# Fitting a helical minibinder to an EthD family reductase

The site on this EthD family reductase poses a problem of mixed chemistry. Its helices and strands present leucines, a valine and an isoleucine, interspersed with glycines, glutamines and acidic residues. A binder has to cover the greasy surfaces while leaving the polar groups in water or offering them new partners. The candidate is a helical minibinder of 78 residues.

The target sequence: MYKLVIIVPRQSVIHSLQEHWPKFLHLAERMPGLVRESHTRPHTYLYGMQRLELIQEFYFPDLPALEAALLSDVGQAAGSMLQEITGGRVTVLIAEHMEASLPIEATDAA

The starting binder sequence: SSEATRREAYEALEDPEKMRLLLRVLSFLGMAPVAEVMEVLEESASGSSSSREAARAIVERALRRQDEREREVEAALQ

Predicted starting complex, target first:
């Protein structure tokens, strides 16, 4: 599975980000081929130099599907909105996503 | 920082697959016109030798405009 990862650093104009983020999500959820989304808000800053406001992820079955979403009308509109609400202070990356369930439930199923 | 972003962008232009992904991301962010990006992507797929030069021009323009936008936002926050 592949994912589009959006990382927004902590910004001095946080109220504008919070005000407009739901509209961005509503639009981005319509991207063709989208199969899952994830929104992560850091709770406690423990160590490191980067301070993040949020991490948004959009999941696609494969890389061609993700590539097509980036060029789609909906994708273009969502990306333009993201640029507006973040003032361009955003990191965007494409990642391969792999996950597995842990077999811890086998001990409880007895 | 914008300097690290520039370096990573220029490094991506060395690899055709990374170049194509970068152009898609720039188009997604509204930093490059989608029609121009799609034209370069088609040239790249056909093996055109000029596609890297065209892609570099898109990237350089996008980064310059982003630097200007960041200065405008910073000034507005004063």
């Amino acid at each position: 599975m592949y994912k589009l990862v959006i990382i927004v650093p902590r910004q001095s104009v946080i109220h504008s980000l919070q005000e407009h983020w739901p509209k961005f999500l509503h639009l981005a959820e319509r991207m063709p081929g989208l199969v899952r989304e994830s929104h992560t808000r850091p709770h406690t800053y423990l160590y490191g130099m980067q301070r993040l406001e949020l991490i948004q992820e959009f999941y696609f079955p494969d890389l061609p599907a993700l590539e097509a979403a980036l060029l789609s009308d909906v994708g273009q509109a969502a990306g333009s909105m993201l640029q507006e609400i973040t003032g361009g202070r955003v990191t965007v990356l494409i990642a391969e996503h792999m996950e597995a369930s842990l077999p811890i439930e086998a001990t409880d199923a007895a | 920082s914008s300097e690290a972003t520039r370096r990573e962008a220029y490094e991506a232009l060395e690899d055709p697959e990374k170049m194509r992904l970068l152009l898609r991301v720039l188009s997604f962010l509204g930093m490059a016109p989608v029609a121009e990006v799609m034209e370069v992507l088609e040239e790249s797929a056909s093996g055109s030798s000029s596609s890297r030069e065209a892609a570099r021009a898109i990237v350089e323009r996008a980064l310059r405009r982003q630097d200007e936008r960041e200065r405008e936002v910073e000034a507005a926050l004063q």

Every structure and outcome here is a computed prediction, with nothing measured in a lab. Each trial mutates the running best, initially the starting binder, and is compared with it.

## Helix 4 and the edge of the site

Trial 1, R69I, leaves predicted affinity about the same. Arg69, on binder helix 4, only grazes target Gln83, Glu84 and Gly87, and isoleucine lies just as loosely against Gln83, Gly87 and Gly88. Elsewhere, binder Leu21 gains packing on target Leu63 and binder Arg24 a hydrogen bond to the backbone of target Glu67, while binder Gln66 loses its hydrogen bond to target Gln83. The mutation is not kept.

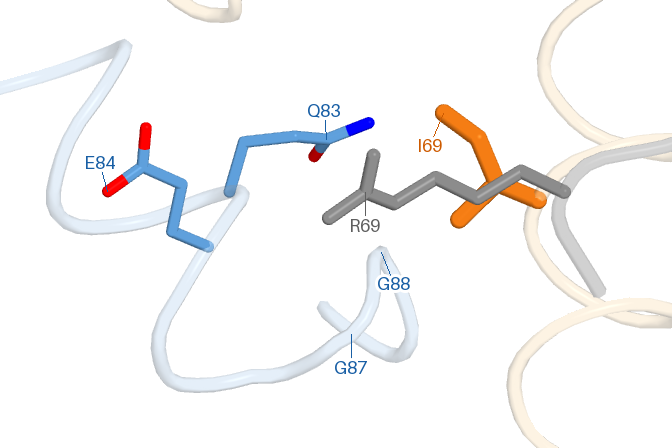
R69I beside target Gln83, Glu84, Gly87 and Gly88, with the old side chain gray, the new one orange and target residues blue. Here and below, any dashes link polar atoms that lie close in one sampled model; some don't hold up in repeat predictions, and the text doesn't count them.

In trial 2, L77N makes no appreciable difference to predicted binding. Leucine and asparagine at this end of helix 4 both brush target Ser12 and Val13, probably too lightly for polarity to matter. The starting design remains the running best.

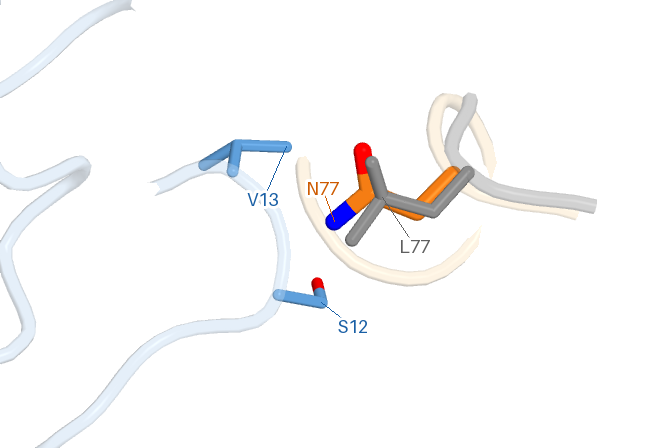
L77N with target Ser12 and Val13.

## Helix 2 and the target's leucines

Trial 3 makes F28N, and predicted affinity falls steeply. Phe28, on binder helix 2, rests against target Leu4, Leu70, Gly75 and Gly79. Glycines have no side chain, so a flat ring can lie close to their helix while touching the leucines. Small, polar asparagine presumably cannot fill that space, though the mutant has no reliable modelled placement in which to check. Phe28 stays.

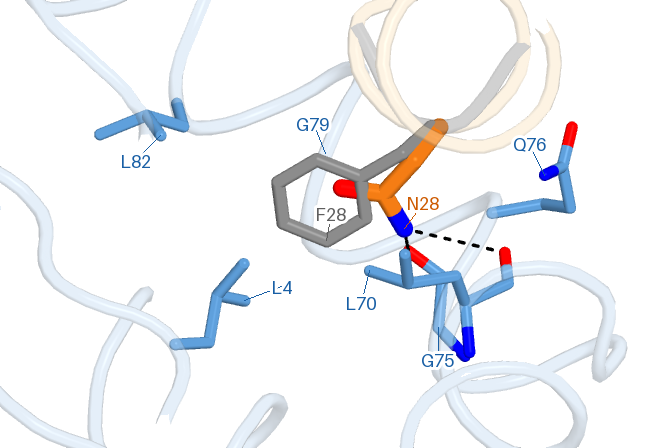
F28N among target Leu4, Leu70, Gly75, Gln76, Gly79 and Leu82.

Trial 4, R24I/S46A/L77N, is predicted to improve binding greatly and becomes the running best. Ile24 on helix 2 meets the same target residues as Arg24 did: Glu67, Leu70 and Leu71. A compact hydrocarbon may suit those leucines better than a long, charged chain. Binder Leu21 and Met38 gain packing on target Leu63 and Leu71, respectively, although binder Ser27 loses its backbone hydrogen bond to target Gln76, and binder Gln66 its bond to target Gln83.

Neither Ala46 on helix 3 nor Asn77 holds a lasting contact with the target, and L77N alone was neutral. R24I is therefore the likeliest contributor, but it is not tested separately.

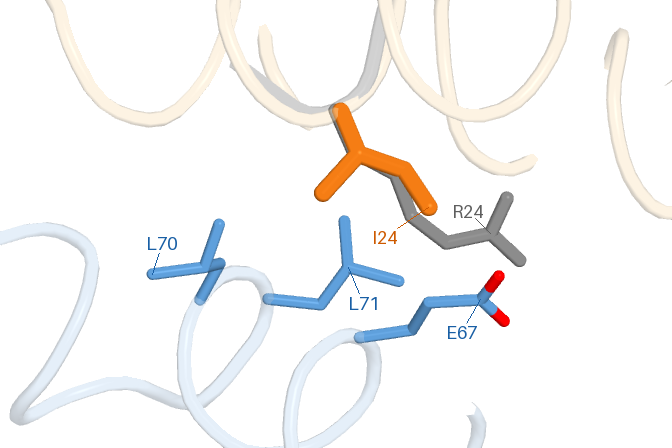
R24I against target Glu67, Leu70 and Leu71.

With L21Q/I24S/F28M in trial 5, predicted affinity falls sharply. All three helix 2 positions lose contacts. Gln21 keeps target Leu63 and Ile94 but leaves Glu67, Ser24 retains only target Leu70, and Met28 reaches target Leu70 and Gly79 but misses Leu4, Gly75 and Leu82, which the ring touches in the running best. Binder Glu17 picks up target Leu63. Thinner hydrophobic packing plausibly explains the loss, though no single mutation can be blamed, and the set is discarded.

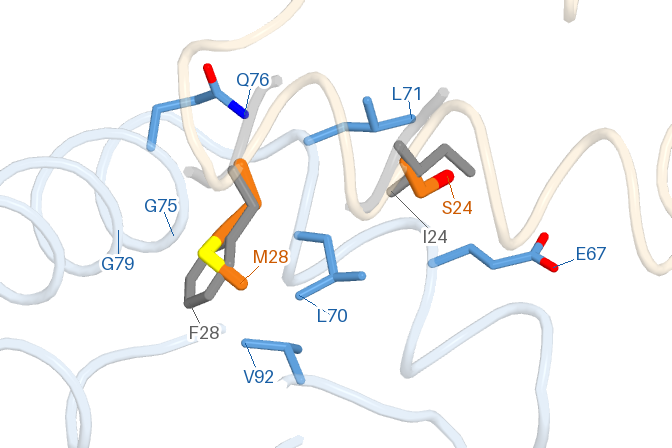
F28M and I24S with target Glu67, Leu70, Leu71, Gly75 and Gly79.

F28Y, in trial 6, is predicted to impair binding severely. Tyrosine preserves the contacts with target Leu4, Leu70, Gly75 and Gly79, losing only Leu82. Since it differs from phenylalanine by just a hydroxyl, the pocket seems too snug or too nonpolar for that group. Burying a hydroxyl is costly unless a partner replaces the water it sheds. Phe28 is retained.

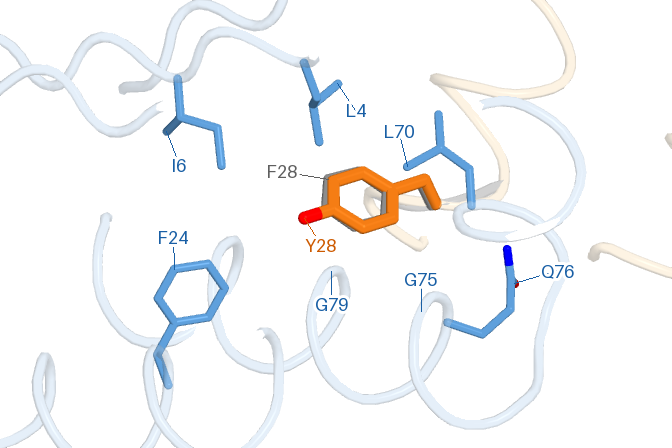
F28Y surrounded by target Leu4, Ile6, Phe24, Leu70, Gly75 and Gly79.

Trial 7 tests I24A, and predicted affinity holds roughly steady. Alanine still touches target Leu70 and Leu71, although both it and binder Leu21 lose target Glu67. In exchange, binder Glu17 meets target Leu63, binder Phe28 reaches target Ile6, and binder Ser27 regains its backbone hydrogen bond to target Gln76. Bulk at position 24 thus appears dispensable, perhaps because neighbouring contacts compensate. The running best keeps Ile24.

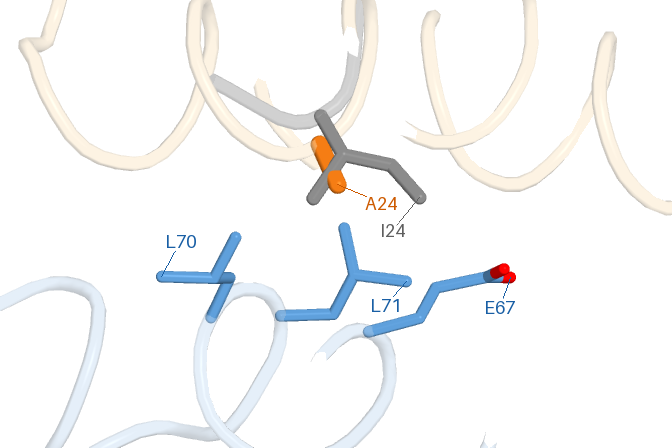
I24A beside target Glu67, Leu70 and Leu71.

## Helix 3 and the surface around target Leu71

Trial 8, L41M, has essentially no effect on predicted binding. On binder helix 3, Leu41 only skims target Leu71, whereas the longer methionine settles against it. Binder Met38 loses its own contact with that leucine, so one methionine apparently just substitutes for another. The mutation is left behind.

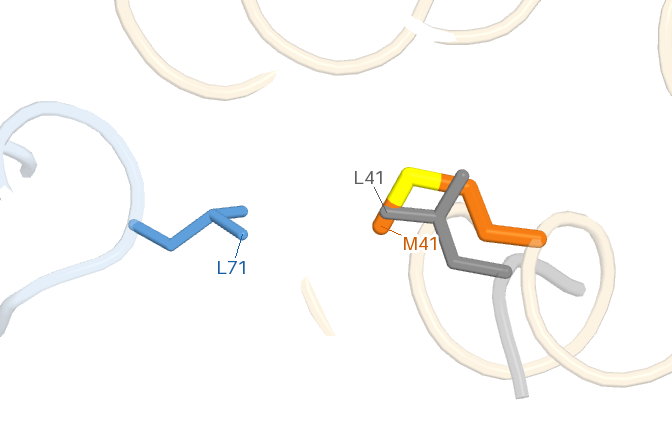
L41M next to target Leu71.

In trial 9, V34R raises predicted affinity and joins the running best. Val34 on helix 3 leans only on target Gln76. Arginine keeps that contact, lies against target Leu71, donates a hydrogen bond to its backbone and forms a salt bridge with target Asp73. The gain likely reflects how both parts of arginine suit this spot: its hydrocarbon stem covers nonpolar surface, and its positive tip reaches oxygen atoms.

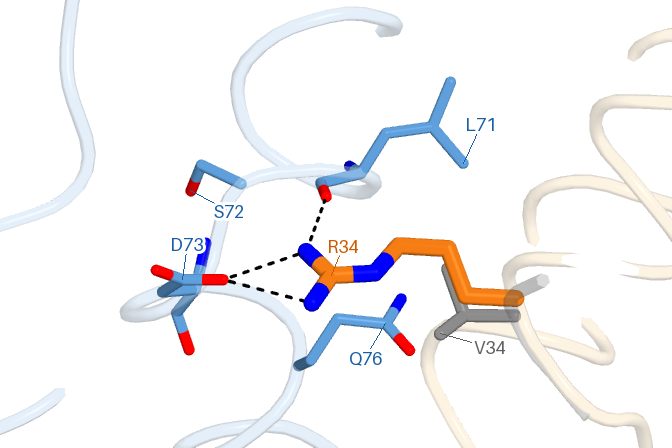
V34R with target Leu71, Ser72, Asp73 and Gln76.

## The target's strand and polar rim

Trial 10 combines V25L/R34Q/Q66L, and predicted affinity falls far below that of the running best. On helix 2, Val25 touches target Val92, while the larger leucine shifts along the strand to Ile94. Gln34 keeps only target Gln76, giving up the salt bridge and both interactions with Leu71. Binder Gln66, which in the running best again bonds to target Gln83, becomes a leucine with no stable contact. Any of these changes could contribute, and none is kept.

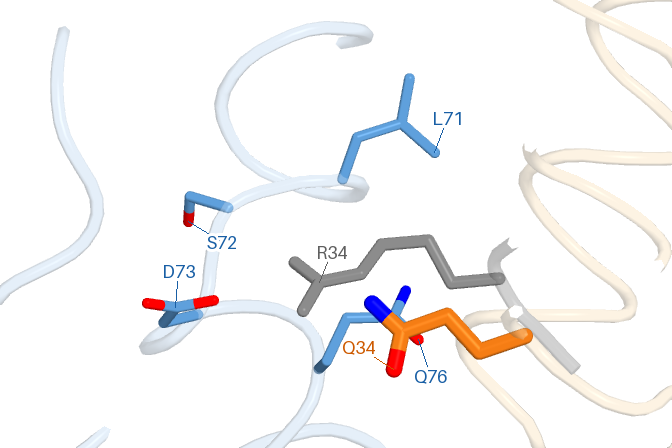
R34Q near target Leu71, Ser72, Asp73 and Gln76.

I24Y/L29D, in trial 11, is predicted to impair binding heavily. Tyr24 touches target Glu67 and Leu71 but loses Leu70. Leu29 on helix 2 sits against target Val92, whereas aspartate only grazes it, along with Gly79 and Gln83. Binder Phe28 gains target Val92, but binder Arg20 and Leu21 both leave target Glu67. A charge beside the nonpolar strand, an oversized ring at position 24, or both may be responsible. The pair is dropped.

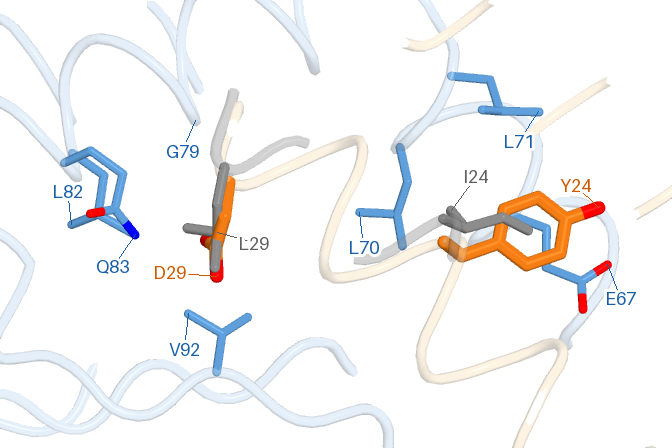
I24Y and L29D with target Glu67, Leu70, Leu71, Gly79, Gln83 and Val92.

Trial 12, I24V/V25S/R34D, brings a large fall in predicted affinity. Val24 holds target Leu70 and Leu71, as the tolerated alanine did, making it the least likely cause. Ser25 gives up target Val92 and scarcely reaches Ile94. Asp34 merely brushes target Gln76 and may be repelled by Asp73, arginine's former partner. Binder Leu21 also loses target Ile94, and binder Phe28 loses target Leu82. The running best stands.

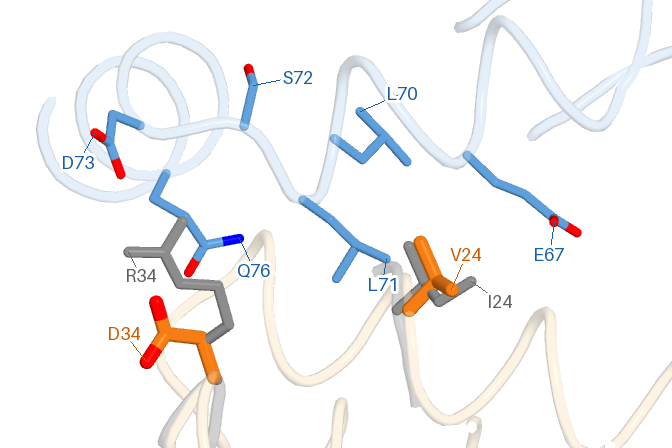
I24V and R34D with target Glu67, Leu70, Leu71, Asp73 and Gln76.

Trial 13 introduces S27L/R34Y/R69I, which is predicted to impair binding greatly. Leu27 on helix 2 touches target Gln76 but cannot make serine's side-chain hydrogen bond to it. Tyr34 also rests on Gln76, without arginine's links to target Leu71 and Asp73. Ile69 makes glancing contacts with target Gln83, Gly87 and Gly88, and binder Val73 gains target Arg89. The lost polar interactions are the probable cost, and the set is rejected.

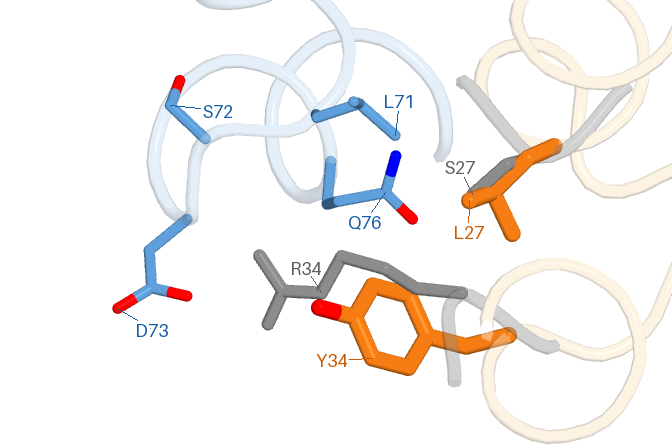
R34Y and S27L beside target Leu71, Ser72, Asp73 and Gln76.

With S27L/F28Y/R69A in trial 14, predicted affinity again falls steeply. Leu27 forfeits the hydrogen bond to target Gln76, Tyr28 loses target Leu82, and Ala69 loses a faint contact with target Gln83. Although unchanged, binder Arg34 loses its packing on target Leu71 and its salt bridge to Asp73. F28Y was very damaging alone, so this trial says little about the other two mutations. None carries forward.

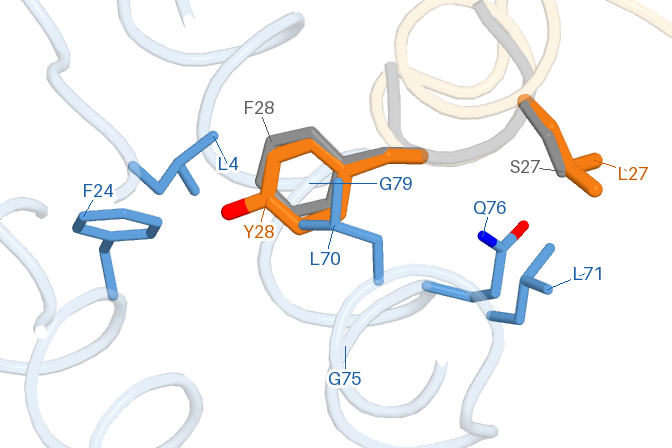
F28Y and S27L among target Leu4, Phe24, Leu70, Gly75, Gln76 and Gly79.

## Around target Gln83 and the neighbouring loop

E74D, in trial 15, leaves predicted binding much as it is. Glu74 on binder helix 4 has no persistent contact, and aspartate only just reaches target Arg89. Keeping the same charge at so peripheral a position probably changes little, and Glu74 stays.

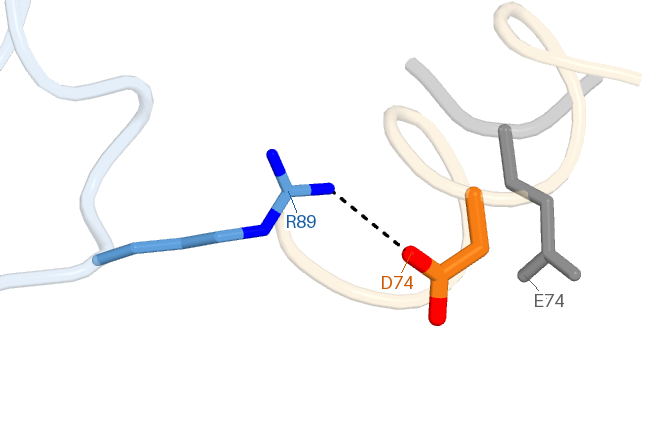
E74D near target Arg89.

Trial 16 makes F28H/L29A/R69N, and predicted affinity falls by a wide margin. The mutant cannot be placed on the target with confidence, so its contacts are unknown. Histidine is smaller and more polar than the phenylalanine that fills the pocket, and alanine removes most of the side chain that covers target Val92. Both seem likelier causes than replacing Arg69, which only skims target Gln83. The set is discarded.

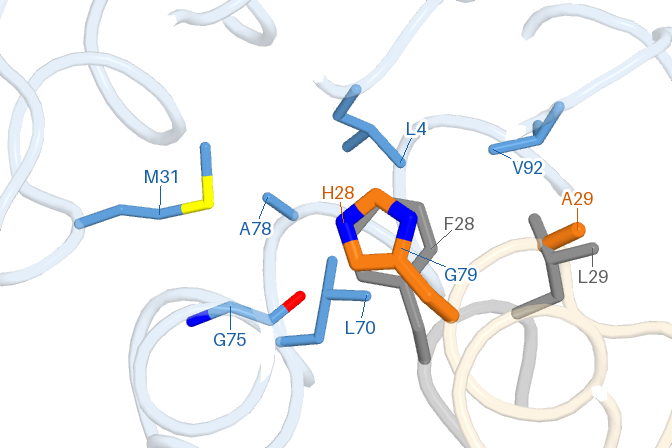
F28H and L29A with target Leu4, Leu70, Gly75, Ala78, Gly79 and Val92.

Trial 17, M31L/R69I, is predicted to improve binding and becomes the running best. Binder position 31, in the loop between helices 2 and 3, grazes target Gln83 both before and after. Ile69 adds light contacts with target Gly87 and Gly88, and binder Val73 now rests on Gly87. These small changes do not clearly explain the gain. R69I alone was neutral in the starting design and M31L is never tried alone, so neither can take the credit.

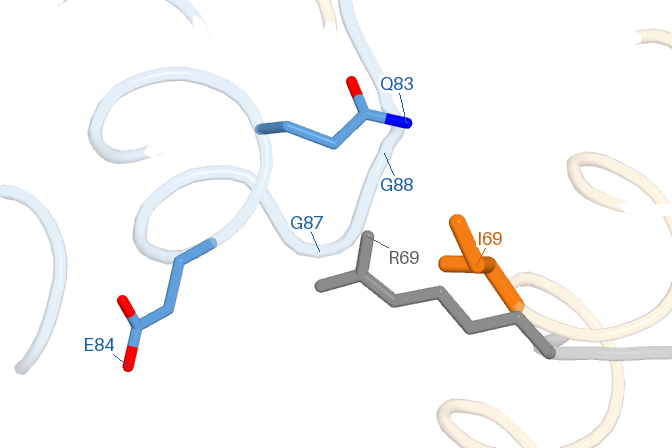
R69I with target Gln83, Glu84, Gly87 and Gly88.

## The whole interface

The overall best design carries R24I/M31L/V34R/S46A/R69I/L77N. Its interface is modelled with confidence, and its predicted affinity is far above that of the starting binder.

Its sequence: SSEATRREAYEALEDPEKMRLLLIVLSFLGLAPRAEVMEVLEESAAGSSSSREAARAIVERALRRQDEIEREVEAANQ

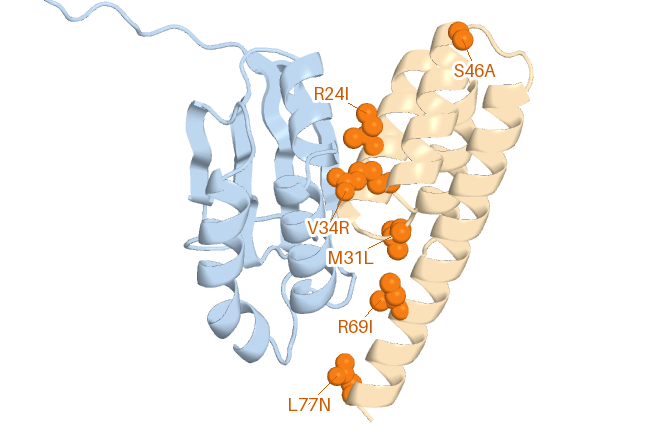
The final complex, with the target pale blue, the binder pale orange and side chains that differ from the start as orange spheres.

The predictions favor a nonpolar face on binder helix 2, centered on Phe28 in the pocket of target Leu4, Leu70, Gly75, Gly79 and Leu82. Binder position 24 does well with isoleucine or alanine against target Leu70 and Leu71. Binder Leu21, Val25 and Leu29 cover target Leu63, Val92 and Ile94 and seem best preserved, though they are changed only in combinations.

At the rim, the predictions favor specific polar partners, most clearly binder Arg34 for target Asp73 and the Leu71 backbone. The final model also pairs binder Ser27, Arg20 and Gln66 with target Gln76, Glu67 and Gln83, respectively, and binder Leu31 and Ile69 are favored as a pair near Gln83.

The clearest thing to avoid is a polar group at binder position 28, even a single hydroxyl. Combined mutations also argue against polar side chains facing the target's strand, and against giving up Arg34 or Ser27. Merely moving a contact from one binder residue to another offers little predicted gain.